# A nanobody against the FAD-binding domain of a Rickettsia reductase

The starting design is a 119-residue nanobody (VHH), modelled against the FAD-binding PCMH-type domain of UDP-N-acetylenolpyruvoylglucosamine reductase from Rickettsia typhi.

Target: KVGGNAEIFFKPFDSADLKSFLIQNNKKLPITTFGSGSNIIIRDGGIEGVVIKLGKNFNNIEFLDNHLIVGSSCLNYNLAKFCQANAISGFEFLVGIPGTIGGGVVMNAGAYGSAFQDIIVQIEALDFLGNFLTFTNKEIGFKYRGNNLPKDLILLKAIFKANKG

Starting design: EVQLVESGGGLVQPGGSLRLSCAASGFTFVLDGFSWVRQAPGKGLEWVATIRIDRSITDYVDSVKGRFTISRDNAKKSLYLQMNSLRAEDTAVYYCAKQDKNNPDSFSRGQGTLVTVSS

Folding the sequences together gives this model.
């Protein structure tokens, strides 16, 4: 167990549960997201406010209508393996990127000459007031190891264009 | 060519239920959120409900909250509105709609399906 304290740990059941919390919180307590592009080690002195962790209900992979709809907590490695198993090309570089889809989007993570900007169609997020937002690839404003997204977002899903073969 | 085709309307008594369906084609269904809007006789369009790409994220106008449920089936490219505890003021032509990605002040909709709530 890592030592330290946080006032509240919150693991939402689904996006609706998360939205309800954010509306009720109304920015009263500061929010830190766990595992969204960063590793957080809670030490003595803790993290003030609410720590939100998106669990397994945010790691699903759906392949429909030539698109991959992927939860932000899905591991990059798991998406790469899913694509390999389903003969979906263009996602091989993900095996070289540790962490989650959410982290990969935030960092515009890349390997082997490819990066998230090359495969993303759009993302879905909640802001800290519970508003649902979508951002296309262009609206994300990808740059080298960064982006032009508003701060204080909780990424829910990323959608990728994908064809078999 | 976006196509949205509503069905399931009809005549129902107050307190009754109907389920509206919307079949979609001509666009990538999984990339969009959808709404139901309605137009009562002699009135303008009123927003009723929205479902996001994340199907757990829904919103409703206050007058239908707790009575209507919006849902979607991405595999069938279909949108639904379950209407319970219907009231006379719910009488309207109901349209399913998607917002035009290039013009947020416009939307695509079908021809609508009439719901009449009357004794």
């Amino acid at each position: 167990k890592v030592g330290g304290n946080a006032e509240i740990f919150f693991k939402p059941f689904d996006s609706a549960d998360l939205k309800s919390f954010l509306i009720q919180n109304n920015k009263k307590l500061p929010i830190t997201t766990f595992g969204s592009g960063s590793n957080i080690i809670i030490r003595d002195g803790g993290i003030e406010g609410v720590v939100i962790k998106l669990g397994k209900n945010f790691n699903n992979i759906e392949f429909l209508d030539n698109h991959l709809i992927v939860g932000s907590s899905c591991l990059n490695y798991n998406l790469a393996k899913f694509c390999q198993a389903n003969a979906i090309s263009g996602f091989e570089f993900l095996v070289g990127i540790p962490g989650t889809i959410g982290g990969g989007v935030v960092m515009n993570a890349g390997a082997y000459g490819s990066a998230f900007q090359d495969i993303i169609v759009q993302i879905e997020a909640l802001d800290f007031l519970g508003n649902f937002l979508t951002f296309t690839n262009k609206e994300i404003g990808f740059k080298y190891r960064g982006n032009n997204l508003p701060k204080d977002l909780i990424l829910l899903k990323a959608i990728f264009k994908a064809n078999k073969g | 060519e976006v196509q949205l085709v509503e069905s399931g309307g009809g005549l129902v008594q107050p307190g009754g239920s109907l389920r509206l369906s919307c079949a979609a084609s001509g666009f990538t269904f999984v990339l969009d959120g959808f709404s139901w809007v309605r137009q009562a006789p002699g009135k303008g369009l009123e927003w009723v409900a929205t479902i996001r790409i994340d199907r757990s994220i829904t919103d409703y106008v206050d007058s239908v909250k707790g009575r209507f449920t919006i849902s979607r089936d991405n595999a069938k490219k279909s949108l639904y509105l379950q209407m319970n505890s219907l009231r006379a003021e719910d009488t309207a032509v109901y349209y399913c709609a998607k917002q035009d990605k290039n013009n947020p002040d416009s939307f695509s909709r079908g021809q609508g399906t009439l719901v009449t709530v009357s004794s």

Numbering runs sequentially along each chain, without an antibody scheme. The binder's CDR1 loop lays Thr28, Val30 and Leu31 on target strands carrying His67, Ile69, Val121, Gln122 and Ile159. Its CDR2 loop meets target Glu124 and Phe132, also on strands, and the helix bearing Ser15 and Lys19. Salt bridges join binder Asp59 to target Lys19 and binder framework Lys77 to target Asp65.

Every structure here, and every verdict on how a change affects binding, is computed rather than measured. Each trial is compared with the parent sequence, the best design up to that point.

## CDR2 and the loops beside it

Trial 1. What follows from threonine in place of Ile53, tyrosine in place of Ser56 and arginine in place of Lys101? In CDR2, Ile53 rests on target Glu124, and Ser56 grazes target Asp14, Ser15 and Ala16. Lys101, in CDR3, has no lasting partner.

Prediction: The design is predicted to bind far more tightly and becomes the parent sequence. Thr53 hydrogen-bonds to target Glu124, Tyr56 lies against target Asp14, and Arg101 hydrogen-bonds to target Gln122. Binder Asp54 also meets target Phe132. A hydroxyl plausibly suits the glutamate better than a hydrocarbon does, but no single replacement can take the credit.

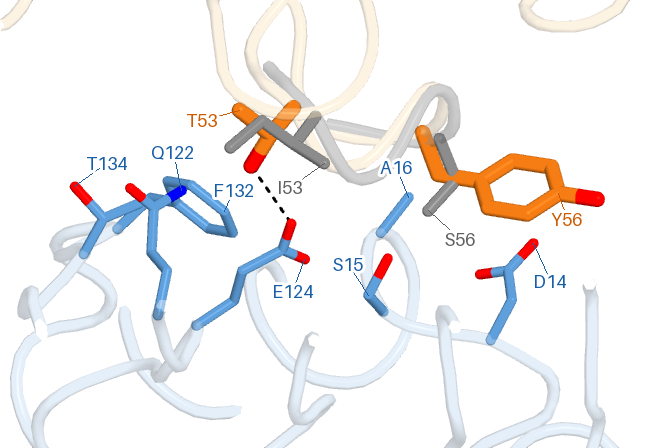
Threonine in place of Ile53 and tyrosine in place of Ser56, with old side chains gray, new ones orange and target residues, including Asp14 and Glu124, blue. Only one of the repeated predictions is pictured each time, with dashes for its possible hydrogen bonds; the discussion ignores those that don't recur across predictions.

Trial 2. What about phenylalanine in place of Val30, methionine in place of Phe34 and leucine in place of Ile57? Val30 touches target Ile69, Phe34 in CDR1 makes no steady contact, and Ile57 in CDR2 sits against target Ser15, Lys19 and Phe132.

Prediction: Computed binding is about the same, and the parent sequence stays. Phe30 adds target Leu64 and His67, Leu57 adds target Ala16, and Met34 remains unengaged. Binder Arg101 reaches target Thr134 and Thr136, but Thr28 loses target His67, and Leu31 loses target Val121 and its backbone hydrogen bond. Gains and losses may cancel.

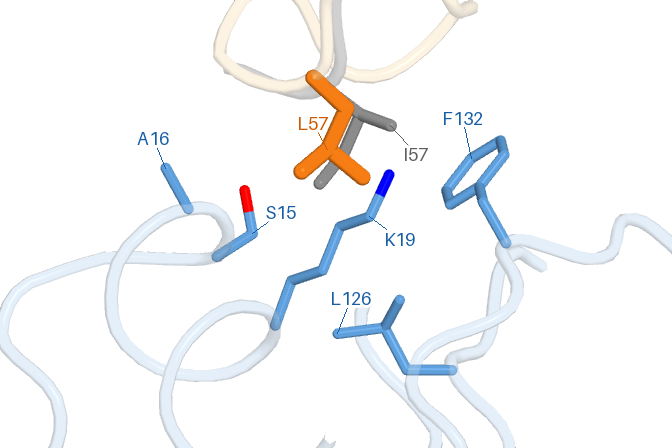
Leucine in place of Ile57, beside target Ser15, Ala16, Lys19 and Phe132.

Trial 3. How does the binder fare with serine in place of Leu31, phenylalanine in place of Arg52 and glutamine in place of Asp59? Leu31 nestles against target Val121, Gln122 and Ile159, its backbone hydrogen-bonded to that glutamine. In CDR2, Arg52 leans on target Phe132 and Asp59 pairs with target Lys19.

Prediction: It is predicted to bind far more weakly and is dropped. No reliable bound arrangement emerges. Losing nonpolar packing or the salt bridge could be responsible, though the three replacements cannot be separated here.

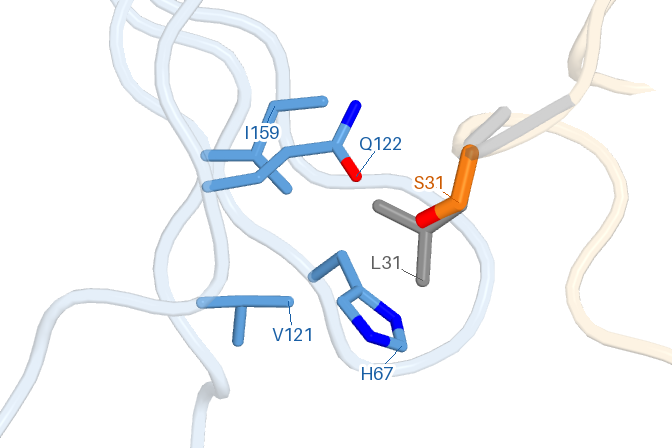
Serine in place of Leu31, with target His67, Val121, Gln122 and Ile159.

## On and around the target's strands

Trial 4. What does tyrosine in place of Asp32 do? This CDR1 aspartate has no consistent contact with the target.

Prediction: Tighter binding is predicted, and Tyr32 joins the parent sequence. The tyrosine has no steady partner either, so contacts do not explain the gain. An effect on loop shape or charge is possible.

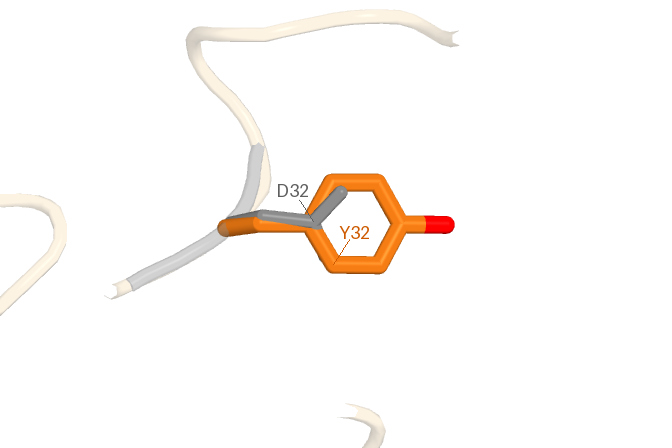
Tyrosine in place of Asp32, with no target residue near enough to draw.

Trial 5. What happens with phenylalanine in place of Thr53, which hydrogen-bonds to target Glu124?

Prediction: The variant is expected to bind far more weakly, so Thr53 stays. The binder can no longer be placed with confidence. A bulky ring with no hydroxyl probably crowds the site and deprives the carboxylate of a partner.

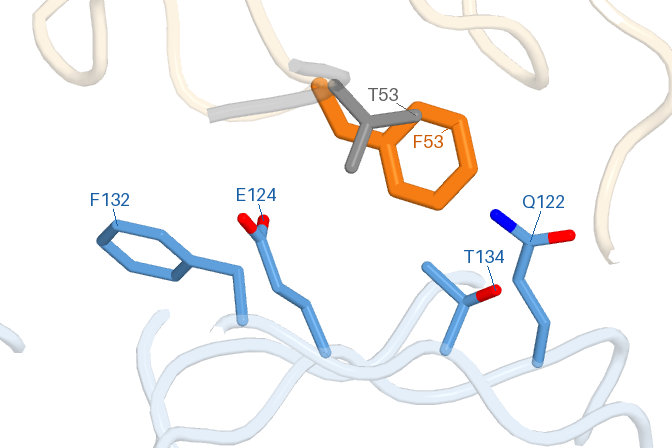
Phenylalanine in place of Thr53, near target Gln122, Glu124 and Phe132.

Trial 6. What comes of serine in place of Leu31 alone? The leucine contacts target Val121, Gln122 and Ile159.

Prediction: This design is predicted to bind far more weakly, and Leu31 is kept. No trustworthy complex forms in the model. Serine is probably too small and polar to cover this largely nonpolar patch. That could account for trial 3, leaving its other two replacements unjudged.

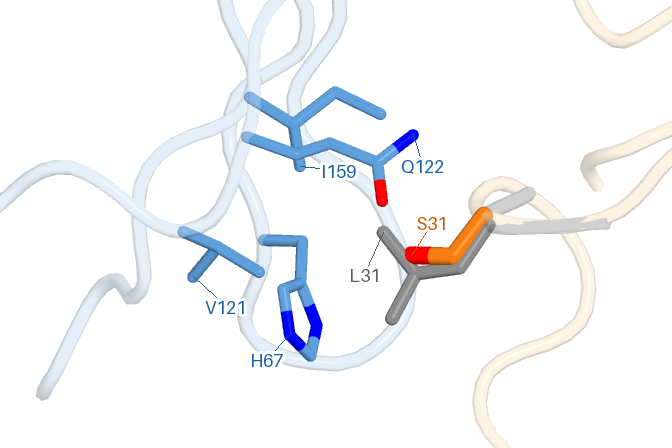
Serine in place of Leu31, beside target Val121, Gln122 and Ile159.

Trial 7. What is the effect of leucine in place of Val30, glycine in place of Arg55 and glycine in place of Asp105? Val30 touches target Ile69, Arg55 in CDR2 lies near the similarly charged target Lys157, and Asp105 in CDR3 has no regular partner.

Prediction: Modelled binding hardly changes, and the parent sequence stands. Leu30 spans target Leu64, His67 and Ile69, while neither glycine engages the target. Extra packing and relief of repulsion might be offset by looser loops.

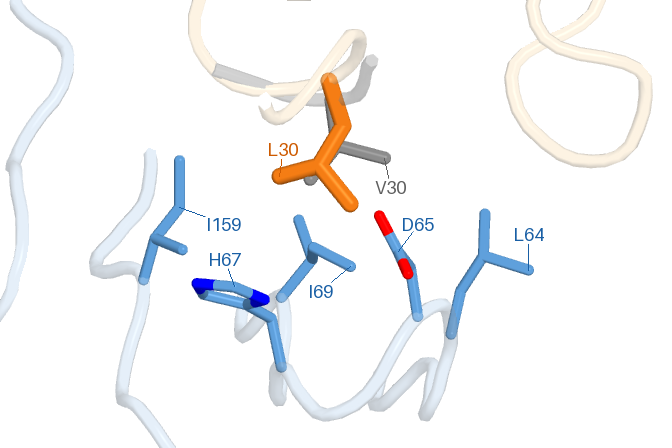
Leucine in place of Val30, with target Leu64, His67 and Ile69.

## Around target Phe132

Trial 8. How does valine in place of Arg52 affect binding? The arginine lies against target Phe132.

Prediction: The design is predicted to bind about as tightly as before, and Arg52 remains. Val52 keeps the ring contact, while binder Thr53, Lys77 and Asn102 gain packing against target Glu124, Asp65 and Leu133, respectively. The positive charge seems dispensable.

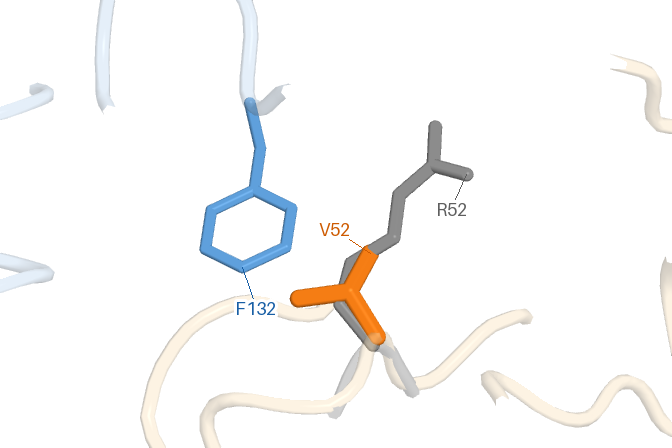
Valine in place of Arg52, next to target Phe132.

Trial 9. What does leucine in place of Ile57 do by itself? The isoleucine touches target Ser15, Lys19 and Phe132.

Prediction: Weaker binding is predicted, so the replacement is discarded. Leu57 retains those neighbours and adds target Ala16. Binder Val30 and Lys77 gain packing, but Arg52 now lies close to the positive target Lys19. That repulsion, or a poorer fit from the shifted branch point, may outweigh the additions.

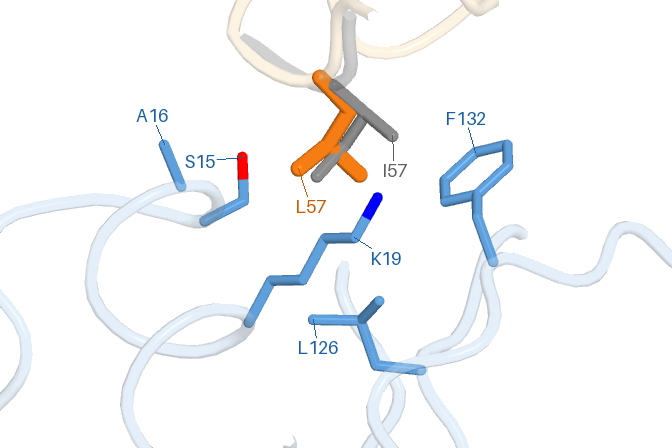
Leucine in place of Ile57, among target Ser15, Ala16, Lys19 and Phe132.

Trial 10. What about asparagine in place of Arg52, which rests on target Phe132?

Prediction: The variant is predicted to bind more weakly and is set aside. Asn52 still touches the ring, so the contacts alone give no reason. A short polar amide may cover an aromatic surface less well than valine or arginine's hydrocarbon stem.

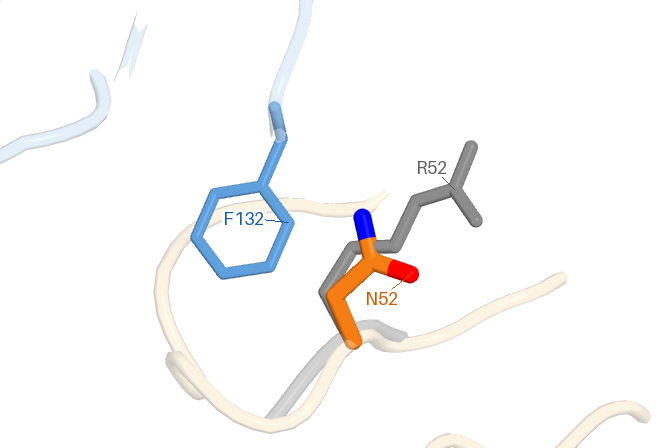
Asparagine in place of Arg52, beside target Phe132.

Trial 11. And methionine in place of Arg52, against the same target ring?

Prediction: Expected binding is essentially unchanged, as is the parent sequence. Met52 also leans on target Phe132, supporting the inference that this position supplies nonpolar surface more than charge.

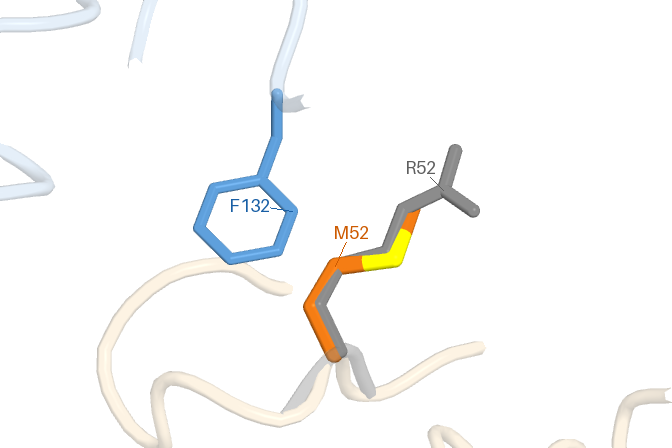
Methionine in place of Arg52, with target Phe132.

Trial 12. What results from phenylalanine in place of Ile57, which sits among target Ser15, Lys19 and Phe132?

Prediction: The binder is predicted to bind more weakly, and Ile57 stays. Phe57 additionally reaches target Leu126 and binder Asn102 hydrogen-bonds to target Thr134, while Tyr56 leaves target Asp14. Shape appears to matter more here than reach.

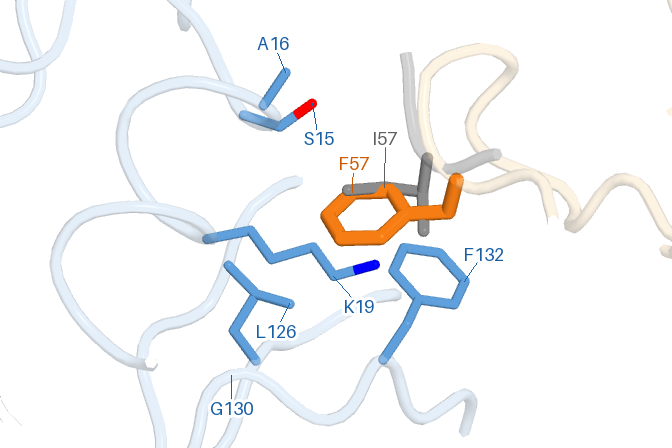
Phenylalanine in place of Ile57, near target Ser15, Lys19, Leu126 and Phe132.

## The His67 patch and the helix side

Trial 13. What happens with isoleucine in place of Thr28, a CDR1 residue resting on target His67?

Prediction: Far weaker binding is predicted, and Thr28 is retained. The binder's placement becomes too uncertain to read contacts from. Threonine's smaller size or its hydroxyl may help CDR1 hold its shape.

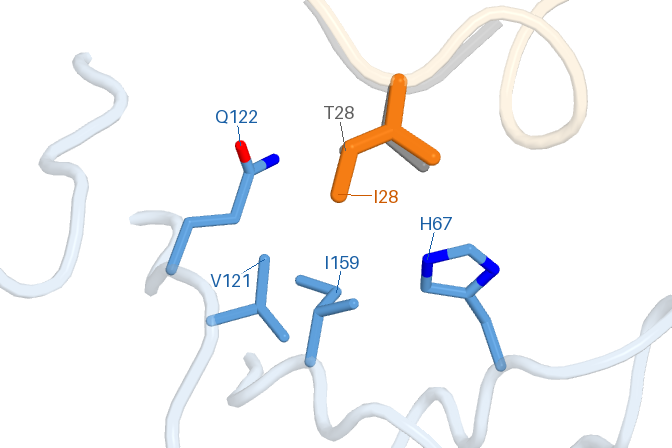
Isoleucine in place of Thr28, with the old binder laid onto the new pose and target His67, Val121, Gln122 and Ile159 drawn.

Trial 14. How does asparagine in place of Asp54 fare? This CDR2 aspartate hydrogen-bonds to target Ser15, touches target Phe132 and lies near the likewise negative target Glu124.

Prediction: Computed binding stays about level, and the replacement is not adopted. Asn54 keeps those partners and turns the like-charge pairing into a hydrogen bond. Binder Asn74 and Asn102 gain contacts, while Tyr56 loses target Asp14. The contacts do not explain why this apparently better match brings no gain.

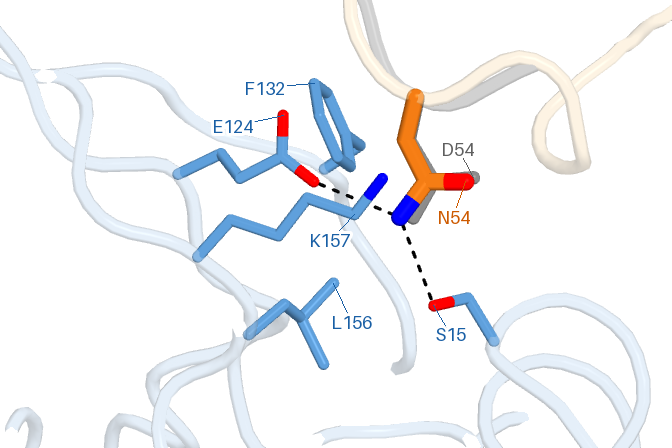
Asparagine in place of Asp54, with target Ser15, Glu124 and Phe132.

Trial 15. What follows from methionine in place of Tyr56, tryptophan in place of Ile57 and histidine in place of Arg101? Tyr56 touches target Asp14, Ile57 meets target Ser15, Lys19 and Phe132, and Arg101 currently forms a salt bridge with target Glu139.

Prediction: The combination is predicted to bind more weakly and is dropped. Met56 keeps target Asp14. Trp57 gives up target Ser15 for Leu126 and a hydrogen bond to the Gly130 backbone, and His101 rests on target Thr136. Despite new contacts elsewhere, the salt bridges of binder Arg101 and Lys77 vanish, which may contribute alongside the bulk at position 57.

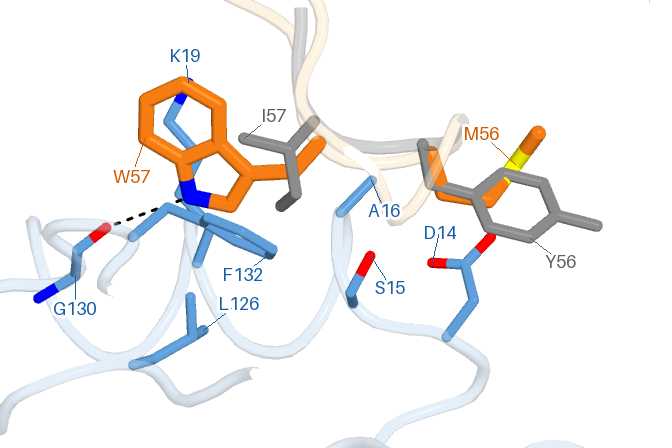
Tryptophan in place of Ile57 and methionine in place of Tyr56, near target Asp14, Lys19, Leu126, Gly130 and Phe132.

Trial 16. What does leucine in place of Val30 do by itself? The valine touches only target Ile69.

Prediction: The design is predicted to bind more tightly and becomes the parent sequence. Leu30 covers target Leu64, His67 and Ile69, although Leu31 loses target Ile159 and Tyr56 loses target Asp14. The longer side chain probably fills this patch better, suggesting that the glycines in trial 7 masked its benefit.

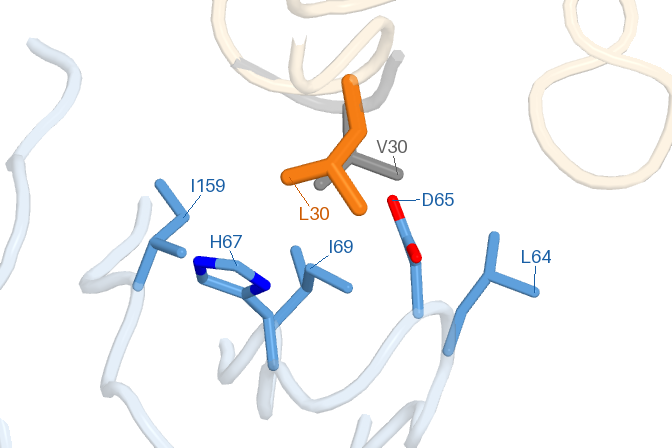
Leucine in place of Val30, beside target Leu64, His67 and Ile69.

Trial 17. What about isoleucine in place of Leu30, asparagine in place of Arg101 and tryptophan in place of Asn102? Leu30 spans target Leu64, His67 and Ile69. In CDR3, Arg101 now hydrogen-bonds to target Gln122, and Asn102 brushes target Glu139.

Prediction: Slightly weaker binding is predicted, so the parent sequence holds. Ile30 misses target Leu64, Asn101 has no steady partner, and Trp102 only skims target Glu139, though Tyr56 regains target Asp14. Either lost contact could underlie the small decline.

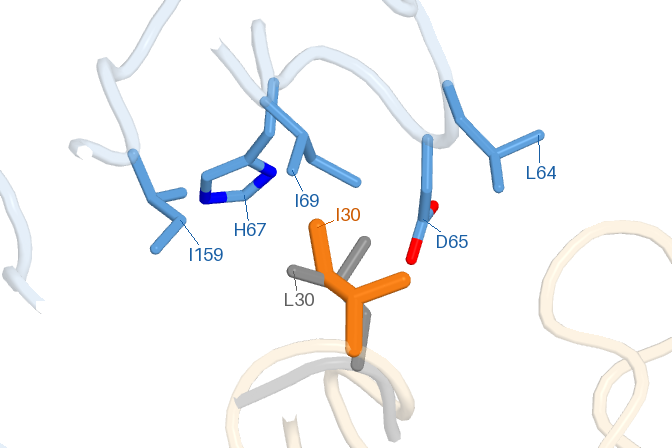
Isoleucine in place of Leu30, with target Leu64, His67 and Ile69.

Trial 18. With Leu30 present, what comes of leucine in place of Ile57? The isoleucine still contacts target Ser15, Lys19 and Phe132.

Prediction: The variant is again predicted to bind more weakly, and Ile57 stays. Leu57 adds target Ala16 and Leu31 regains target Ile159, but binder Arg52 once more lies near target Lys19. The echo of trial 9 suggests a real preference in the model for isoleucine's shape.

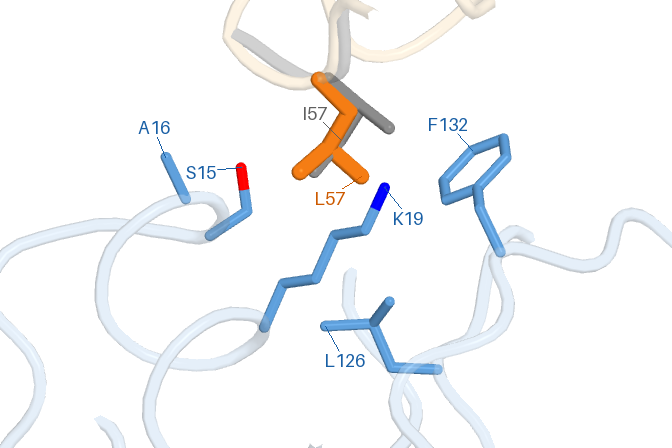
Leucine in place of Ile57, near target Ser15, Ala16, Lys19 and Phe132.

## The whole interface

The best design comes from trial 16 and is predicted to bind far more tightly than the start, with a confidently modelled interface. It carries Leu30, Tyr32, Thr53, Tyr56 and Arg101.

Final design: EVQLVESGGGLVQPGGSLRLSCAASGFTFLLYGFSWVRQAPGKGLEWVATIRTDRYITDYVDSVKGRFTISRDNAKKSLYLQMNSLRAEDTAVYYCAKQDRNNPDSFSRGQGTLVTVSS

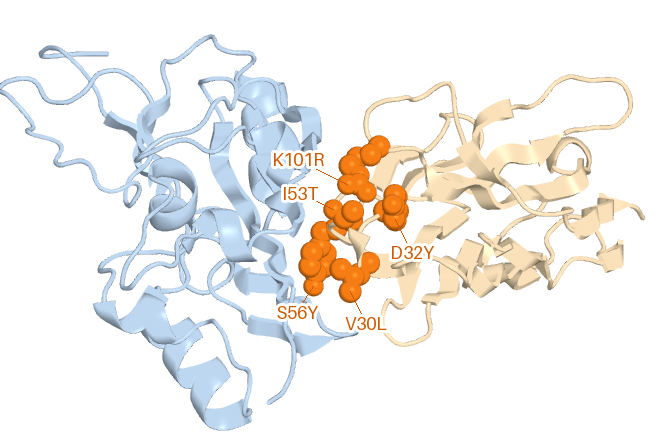
The final complex, with the target pale blue, the binder pale orange and side chains that differ from the start as orange spheres.

In CDR1, the predictions favor leucine at position 30, reaching target Leu64, His67 and Ile69, and leucine at 31, against target Val121 and Gln122. They also favor Thr28 and Tyr32, although neither has a steady contact in the final complex.

In CDR2, they favor isoleucine at 57, between the target's helix and Phe132, and some hydrocarbon surface at 52, where arginine, valine and methionine serve about equally. Polar links complete the interface: binder Thr53 to target Glu124, aspartate or asparagine at 54 to target Ser15, Asp59 to target Lys19 and Arg101 to target Gln122. The separate worth of Tyr56, Asp59 and Arg101 is untested.

The predictions argue against isoleucine at binder position 28, serine at 31, asparagine at 52, phenylalanine at 53, and leucine or an aromatic ring at 57. On this target, they favor side chains whose shape and polarity match the local surface over those that simply touch more of it.